# Editing a minibinder against a Paenibacillus GIY-YIG protein

The target is a GIY-YIG domain-containing protein from Paenibacillus.

Target sequence: MKNTEQRKALVEQYQDRKREMGVYRIVHVTTNRSFIGSSINLDAAWNLQRFGLNMGNHPCVRLQAAWKLDGEAAFRYETVELLKTGDDVKYDYKDHQLLPEHERRSITKQYKKDLAKLEETCIELERQAGAELFND

Starting binder: DKFKYFIRMFEQMIEFYEEVEEDKPGNKKLLMEFLDMVDAFEDEVEEYMEDSGGDDKKGQKRMVEFLMEKVRFVEILIEKEE

In silico complex, binder last:
């Protein structure tokens, strides 16, 4: 059946997509104030951040307040820096057949450690440039 | 109060998941957004659990496992021959 086949193909395409990792910012366009974060899956991070902000359930109180006051249209999402991983990027759950679970978790843990360092660097650079951050 | 954030997000995502089960053209887009949110949410919860050290995390771990069961259930429904 075409509809079932299309759903199956869509899920497979989603599961097979290369996921970019890196540092992102959510920019309040009227004030140019930013929230800086990082993610092992940048596309998914935006969807989760937007969902949490729309539901009134974001852990950054200052960002949540600005979002509630001005709405989603007053913000943009953009990539600040990609984490360089080469062409053999591993997905923790997608590559489980090729690697034991403990190795996949170790690789993911290293990526998150690298992302934390990259995020700190990006935050410091933004502060040095005079940016106001919701993170503070 | 990161734990309260995760509990609230989990509840809201379950409500969103229930909307995704409707068979409409827009539901496929919502399903992809749901899968994105689950991936990102799982990553945040796992990071929180690792950063928090050895405190009792049984409730939080069960919550993540339950959400992962829901994700697998949704994937099975979509991949099923019927």

All structures and binding changes described here are computed predictions, not laboratory measurements.

## Variant 1

The binder's Gln12, in helix 1, rests against the target's Phe51 and Met55, and its Ala40, in helix 2, against the target's Ala44 and Leu48. What happens to predicted binding with p.Gln12Lys and p.Ala40Tyr?

Prediction: Binding probably deteriorates sharply, and no reliable pose emerges. Tyrosine may be too large for alanine's space, or lysine may put a charge beside nonpolar side chains. The starting design remains the current lead.

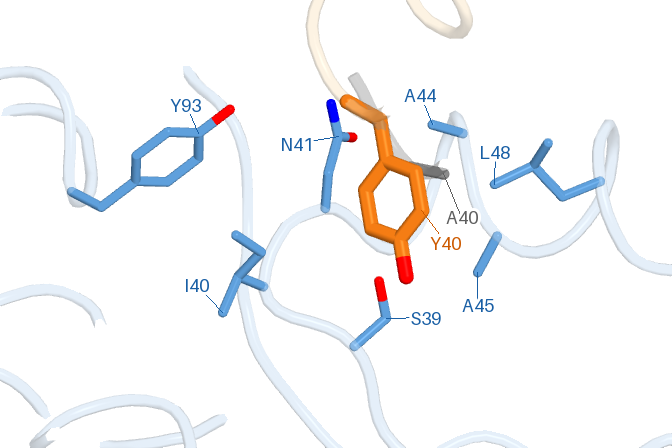
The p.Ala40Tyr edit near the target's Ala44 and Leu48, with the old side chain gray, the new one orange and target residues blue. Throughout, dashed lines are the polar contacts of just the one model drawn; the text follows the consensus of the predictions, so the two can differ.

## Variant 2

Met9, in binder helix 1, lies against the target's Leu48, Phe51, Gly52 and Asn57, while the binder's loop residue Asp55 has no lasting target contact. Are p.Met9Asn and p.Asp55Asn bad news for modelled binding?

Prediction: Yes, very bad news, and the binder cannot be placed with confidence. Position 9 is the likelier cause, since a short polar amide is a poor partner for leucine and phenylalanine.

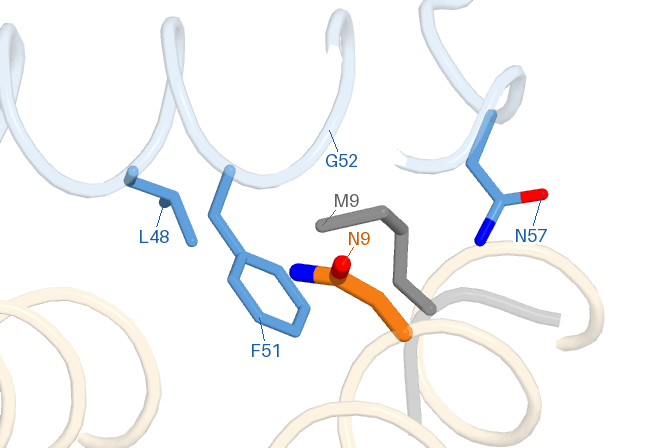
The p.Met9Asn edit with the target's Leu48, Phe51, Gly52 and Asn57.

## Variant 3

Binder Glu47, in helix 2, just grazes the target's Lys112, and binder Ile78, in helix 3, leans on the target's Arg7 and Val11. What is the verdict on p.Glu47Asn with p.Ile78Leu?

Prediction: Favourable, with better binding expected. Asn47 rests against the target's Lys112 and hydrogen-bonds to it, and binder Glu46 gains a salt bridge to that lysine, though binder Asp43 loses its backbone hydrogen bond there. Leu78 only brushes its predecessor's partners, so the rearrangement around the lysine may be what helps. Both edits enter the current lead.

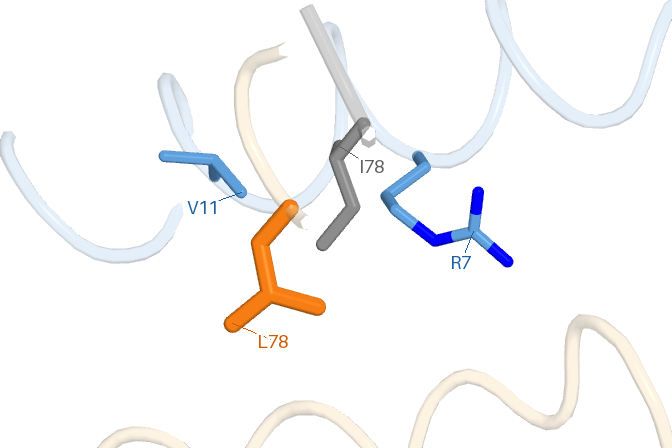
The p.Ile78Leu edit by the target's Arg7 and Val11, with the old binder laid onto the new pose.

## Variant 4

In binder helix 2, Leu35 sits against the target's Val11 and Tyr14. Its neighbour Asp36 hydrogen-bonds to the target's Tyr14 and Asn47 and forms a salt bridge with the target's Arg17. Do p.Leu35Gln and p.Asp36Arg improve predicted affinity?

Prediction: No, it drops steeply, leaving no trustworthy pose. Glutamine gives up a nonpolar contact, and arginine brings a positive charge near the target's Arg17. Either could be responsible.

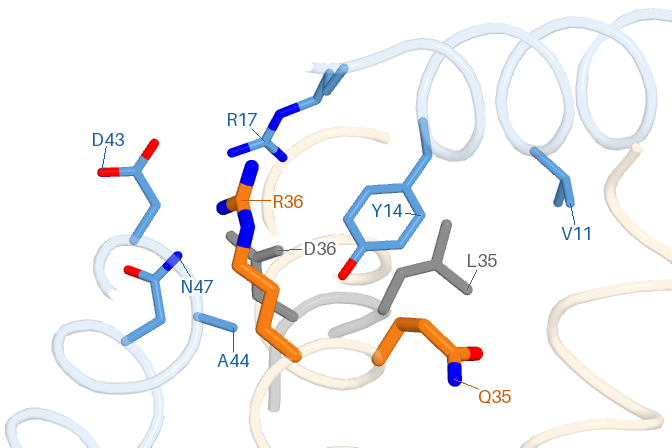
The p.Leu35Gln and p.Asp36Arg edits near the target's Val11, Tyr14, Arg17 and Asn47, laid onto the earlier design's pose.

## Variant 5

Binder Met9 touches the target's Leu48, Phe51 and Gly52, while binder Met32, in helix 2, touches the target's Gln13 and Tyr14. How does modelled binding respond to p.Met9Leu and p.Met32Phe?

Prediction: It probably improves greatly. Leu9 keeps the target's Leu48 and Phe51 as partners, and Phe32 spreads across the target's Leu10, Gln13, Tyr14 and Arg17, although binder Asp36 loses its salt bridge. The ring plausibly covers more surface while leucine preserves the nonpolar fit, but their shares cannot be separated. Both edits are carried forward.

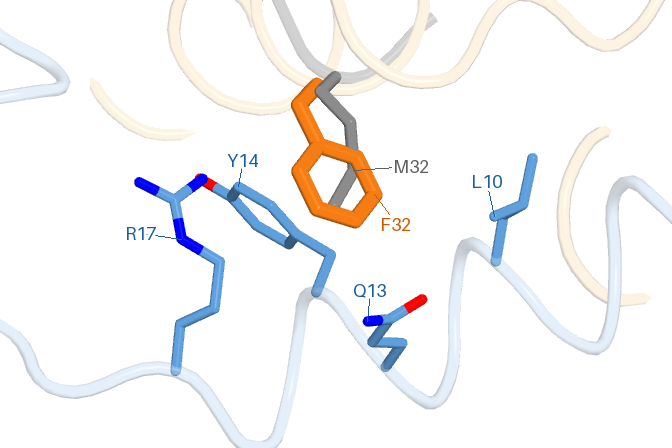
The p.Met32Phe edit with the target's Leu10, Gln13, Tyr14 and Arg17.

## Variant 6

Binder Leu9 nestles against the target's Leu48 and Phe51, and Gly26, in a binder loop, skims the target's Gln6 and Leu10. Do p.Leu9Ser and p.Gly26Pro spell trouble for predicted binding?

Prediction: Yes, serious trouble, with no dependable pose. Like asparagine earlier, serine is small and polar, which suggests that position 9 needs hydrophobic bulk. Proline may also strain the loop.

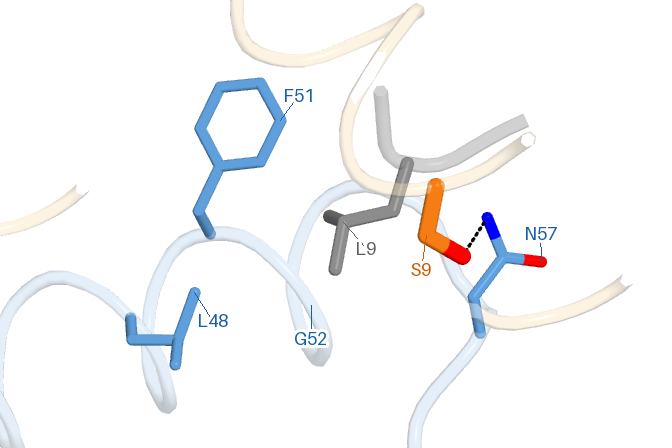
The p.Leu9Ser edit with the target's Leu48, Phe51, Gly52 and Asn57.

## Variant 7

Binder Phe32 covers the target's Leu10, Gln13, Tyr14 and Arg17, whereas binder Leu78 hardly reaches the target's Arg7. What is the verdict on p.Phe32Glu with p.Leu78Phe?

Prediction: Unfavourable, with much weaker binding expected. Glu32 retains only the target's Tyr14, while Phe78 settles against the target's Arg7 and Val11. The added contact in helix 3 apparently cannot make up for losing the broad ring at position 32.

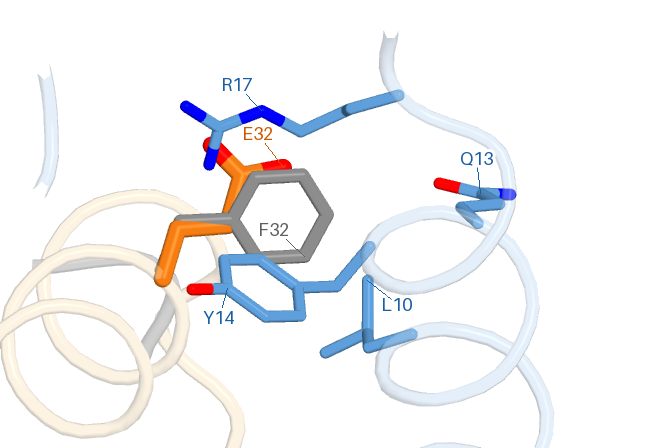
The p.Phe32Glu edit with the target's Leu10, Gln13, Tyr14 and Arg17.

## Variant 8

Binder Gly26 lightly touches the target's Gln6 and Leu10, and binder Asp39, in helix 2, hydrogen-bonds to the target's Asn41. Do p.Gly26Pro and p.Asp39Glu raise computed affinity?

Prediction: No, it drops. Yet Pro26 meets the target's Asn3, Gln6 and Arg7, and Glu39 keeps the hydrogen bond while adding contact with the target's Tyr14 and a salt bridge to its Arg19. Binder Gln12 does lose a hydrogen bond to the target's Asn57, but the contacts do not readily explain the decline.

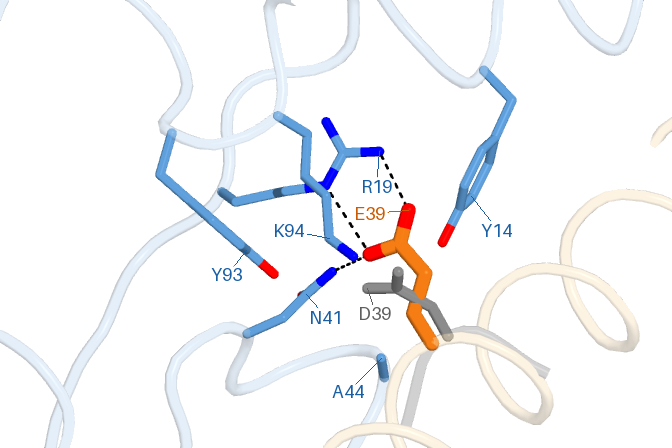
The p.Asp39Glu edit near the target's Tyr14, Arg19 and Asn41.

## Variant 9

In binder helix 2, Lys28 lies along the target's Leu10, and Glu44 along the target's Leu48. What becomes of predicted binding with p.Lys28Ile and p.Glu44Leu?

Prediction: It probably deteriorates badly, and the pose becomes uncertain. Nonpolar replacements look well suited to these leucines, so the earlier contacts offer no clear explanation. Long side chains with charged tips may better suit positions that are partly exposed to water.

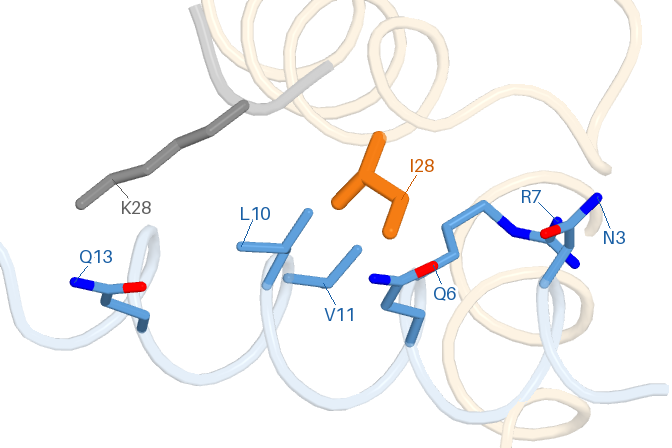
The p.Lys28Ile edit near the target's Leu10 and Gln13, laid onto the earlier design's pose.

## Variant 10

Phe16, in binder helix 1, rests on the target's Phe51, and Glu46, in binder helix 2, forms a salt bridge with the target's Lys112. Are p.Phe16His and p.Glu46Asp bad news for modelled binding?

Prediction: Yes, very much so, and no convincing pose is found. Both edits look conservative, but histidine is more polar than phenylalanine, and aspartate may be too short to reach the lysine.

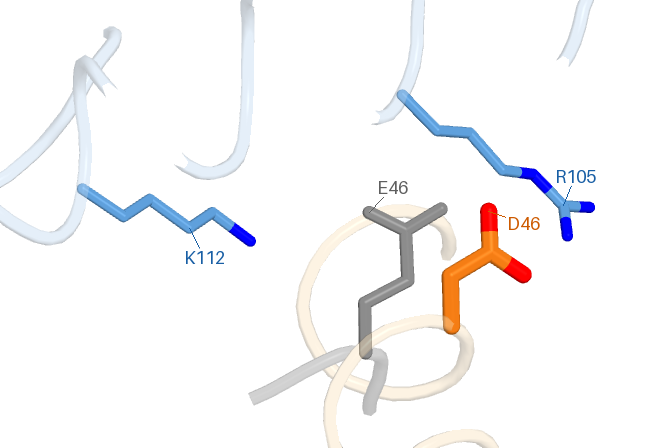
The p.Glu46Asp edit with the target's Arg105 and Lys112.

## Variant 11

In the binder's tail, Glu81 grazes the target's Thr4 and Lys8, and Glu82 has no consistent partner. What is the verdict on p.Glu81Pro with p.Glu82Gln?

Prediction: Favourable, as modelled binding improves. Pro81 lies against the target's Gln15 and makes a backbone hydrogen bond to it, while Gln82 only skims the target's Gln97 and Arg104. Binder Lys80 now reaches the target's Val11 and Gln15, and binder Asp39 trades its hydrogen bond to the target's Asn41 for one to Tyr14. A stiffer, less acidic tail may settle more easily. Both edits join the current lead.

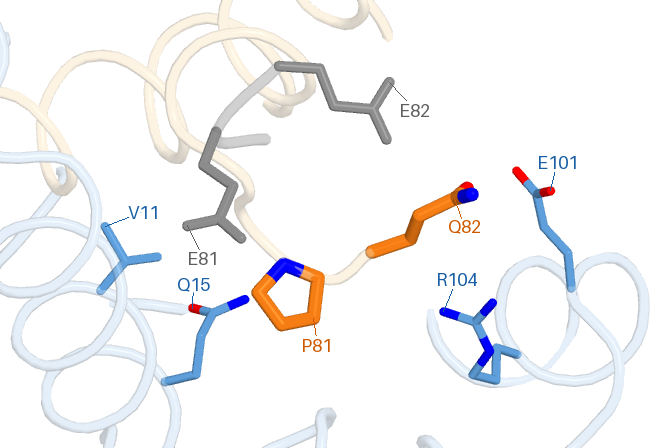
The p.Glu81Pro and p.Glu82Gln edits near the target's Val11, Gln15 and Arg104, with the old binder laid onto the new pose.

## Variant 12

In binder helix 1, Arg8 leans on the target's Asn57, while Val20 makes no regular target contact. Do p.Arg8Ala and p.Val20Tyr improve predicted affinity?

Prediction: No, it falls a long way. Ala8 only brushes the target's Met55, Tyr20 finds no steady partner, and binder Gln12 loses its hydrogen bond to the target's Asn57. A looser hold on that target loop is a plausible cause, though tyrosine could also disturb the binder's own fold.

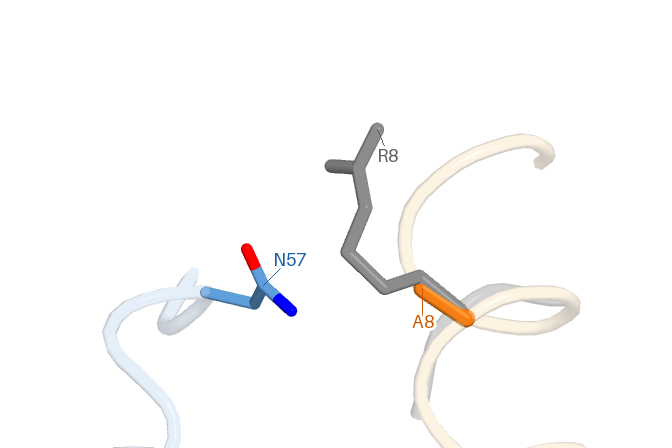
The p.Arg8Ala edit beside the target's Asn57.

## Variant 13

Tyr5, in binder helix 1, sits against the target's Asn57 and Pro59. Binder Asp39 now hydrogen-bonds to the target's Tyr14 and pairs with its Arg19. What happens to modelled binding with p.Tyr5Lys and p.Asp39Glu?

Prediction: It probably deteriorates severely, with no credible pose. Lysine lacks a flat ring to lay against proline, and the longer acid may fit its polar partners less well.

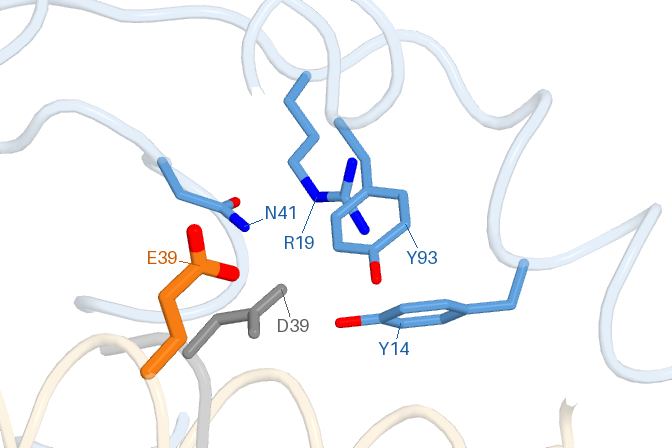
The p.Asp39Glu edit with the target's Tyr14, Arg19, Asn41 and Tyr93.

## Variant 14

Binder Tyr5 contacts the target's Asn57 and Pro59, and binder Gly26 skims the target's Gln6 and Leu10. Is pairing p.Tyr5Lys with p.Gly26Pro bad news for predicted binding?

Prediction: Yes, it is a large setback. Lys5 scarcely reaches the target's Asn57 and His58, and binder Asp39 loses its salt bridge. Pro26 touches the target's Asn3, Gln6, Arg7 and Leu10, but these extra contacts seem not to offset the missing ring, and proline may carry its own cost.

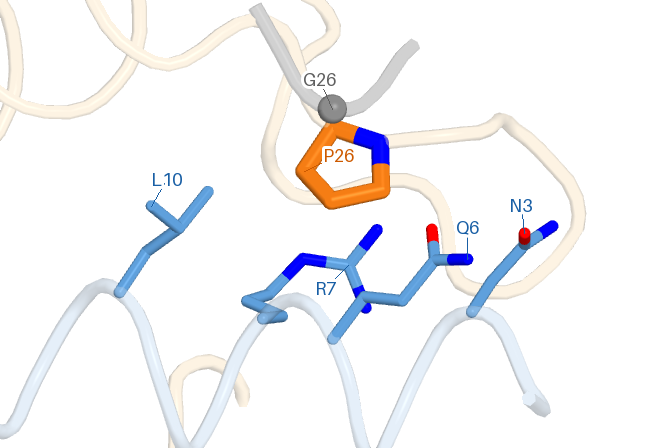
The p.Gly26Pro edit with the target's Asn3, Gln6, Arg7 and Leu10.

## Variant 15

Met37, in binder helix 2, fits against the target's Asn47, Leu48 and Phe51, and binder Glu46 pairs with the target's Lys112. What is the verdict on p.Met37Leu with p.Glu46Tyr?

Prediction: Unfavourable, with far weaker computed binding. Leu37 keeps the same partners, but Tyr46 merely grazes the lysine, and binder Gln12 again loses its hydrogen bond to the target's Asn57. Taken with the aspartate variant, this suggests that position 46 needs both charge and reach, though neither edit there was tested alone.

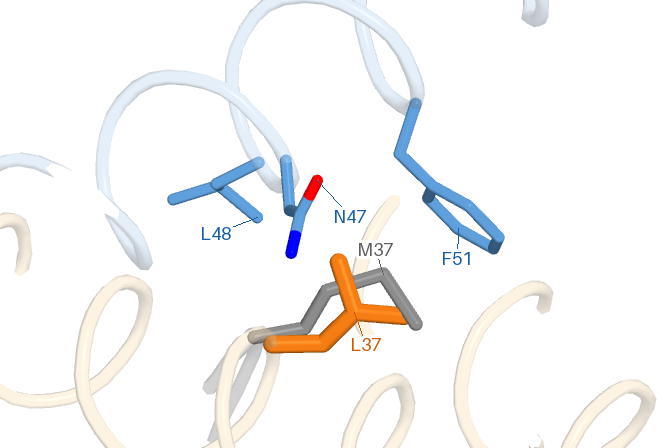
The p.Met37Leu edit with the target's Asn47, Leu48 and Phe51.

## Variant 16

Binder Asp36 hydrogen-bonds to the target's Tyr14 and Asn47, and binder Ala40 tucks against the target's Ala44 and Leu48. Do p.Asp36Gln and p.Ala40His increase modelled affinity?

Prediction: No, it drops heavily, and the binder has no well-defined placement. Histidine, like tyrosine before it, may crowd position 40, while glutamine could upset the hydrogen bonds at position 36.

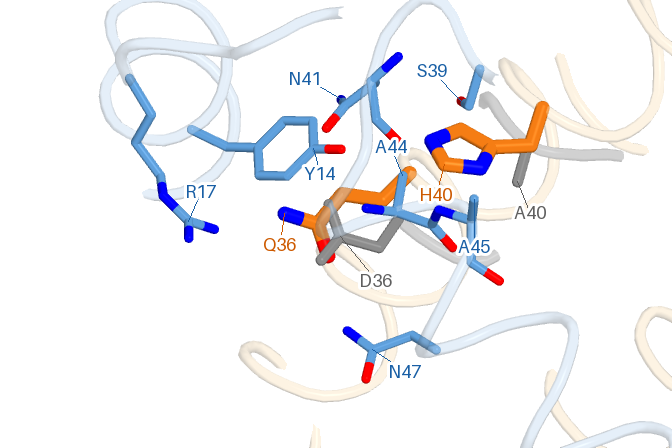
The p.Asp36Gln and p.Ala40His edits near the target's Tyr14, Ala44 and Asn47, laid onto the earlier design's pose.

## Variant 17

Binder Tyr5 rests on the target's Asn57 and Pro59, while binder Asp36 links the target's Tyr14 and Asn47. How does predicted binding fare with p.Tyr5Lys and p.Asp36Gln?

Prediction: It probably deteriorates greatly, again without a reliable pose. Each edit has also appeared in other much weaker variants, so both the ring and the short acid may matter, though neither is isolated.

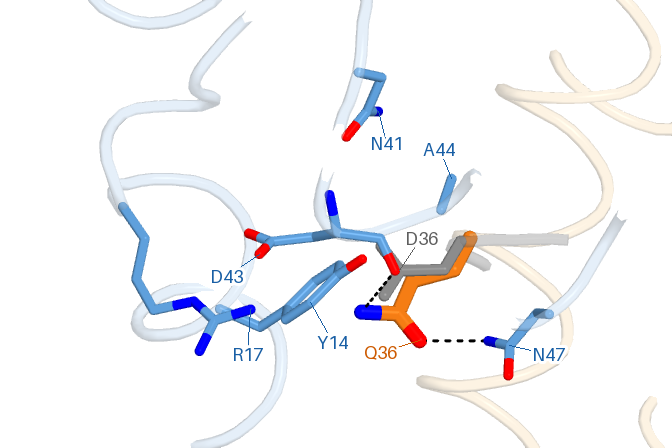
The p.Asp36Gln edit near the target's Tyr14, Arg17 and Asn47.

## The final design

The best design is variant 11, which carries p.Met9Leu, p.Met32Phe, p.Glu47Asn, p.Ile78Leu, p.Glu81Pro and p.Glu82Gln. It is predicted to bind far better than the starting design, with a confidently modelled interface.

Final binder: DKFKYFIRLFEQMIEFYEEVEEDKPGNKKLLFEFLDMVDAFEDEVENYMEDSGGDDKKGQKRMVEFLMEKVRFVEILLEKPQ

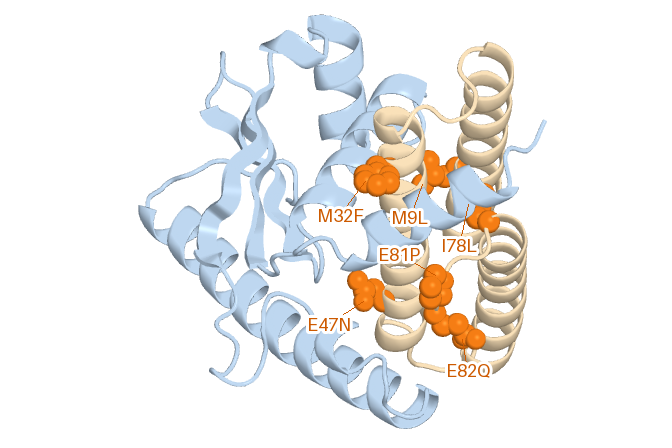
The final complex, with the target pale blue, the binder pale orange and side chains that differ from the start as orange spheres.

## What this target wants from a binder

Because the edits came in pairs, each preference is an inference. The predictions favor nonpolar cover for two target patches. Binder Leu9, Met13, Phe16 and Met37 gather around the target's Leu48 and Phe51, with a small Ala40 alongside. Binder Phe32 and Leu35 cover the surface around the target's Leu10, Val11 and Tyr14.

Around these patches, the predictions favor a short acid at binder position 36 for the target's Tyr14 and Asn47, aspartate at 39 for its Arg19, and Asp43 and Glu46 for its Lys112. Binder Tyr5, Arg8 and Gln12 hold the target's Asn57 loop, and a proline-containing tail suits the target's Gln15.

The changes to avoid are those seen in variants with weaker predicted binding: small polar residues at binder position 9, rings at 40, proline at 26, nonpolar replacements at 28 and 44 together, longer side chains at 36 or 39, and loss of the aromatic residues at 5, 16 or 32. Extra contacts alone do not guarantee better predicted binding.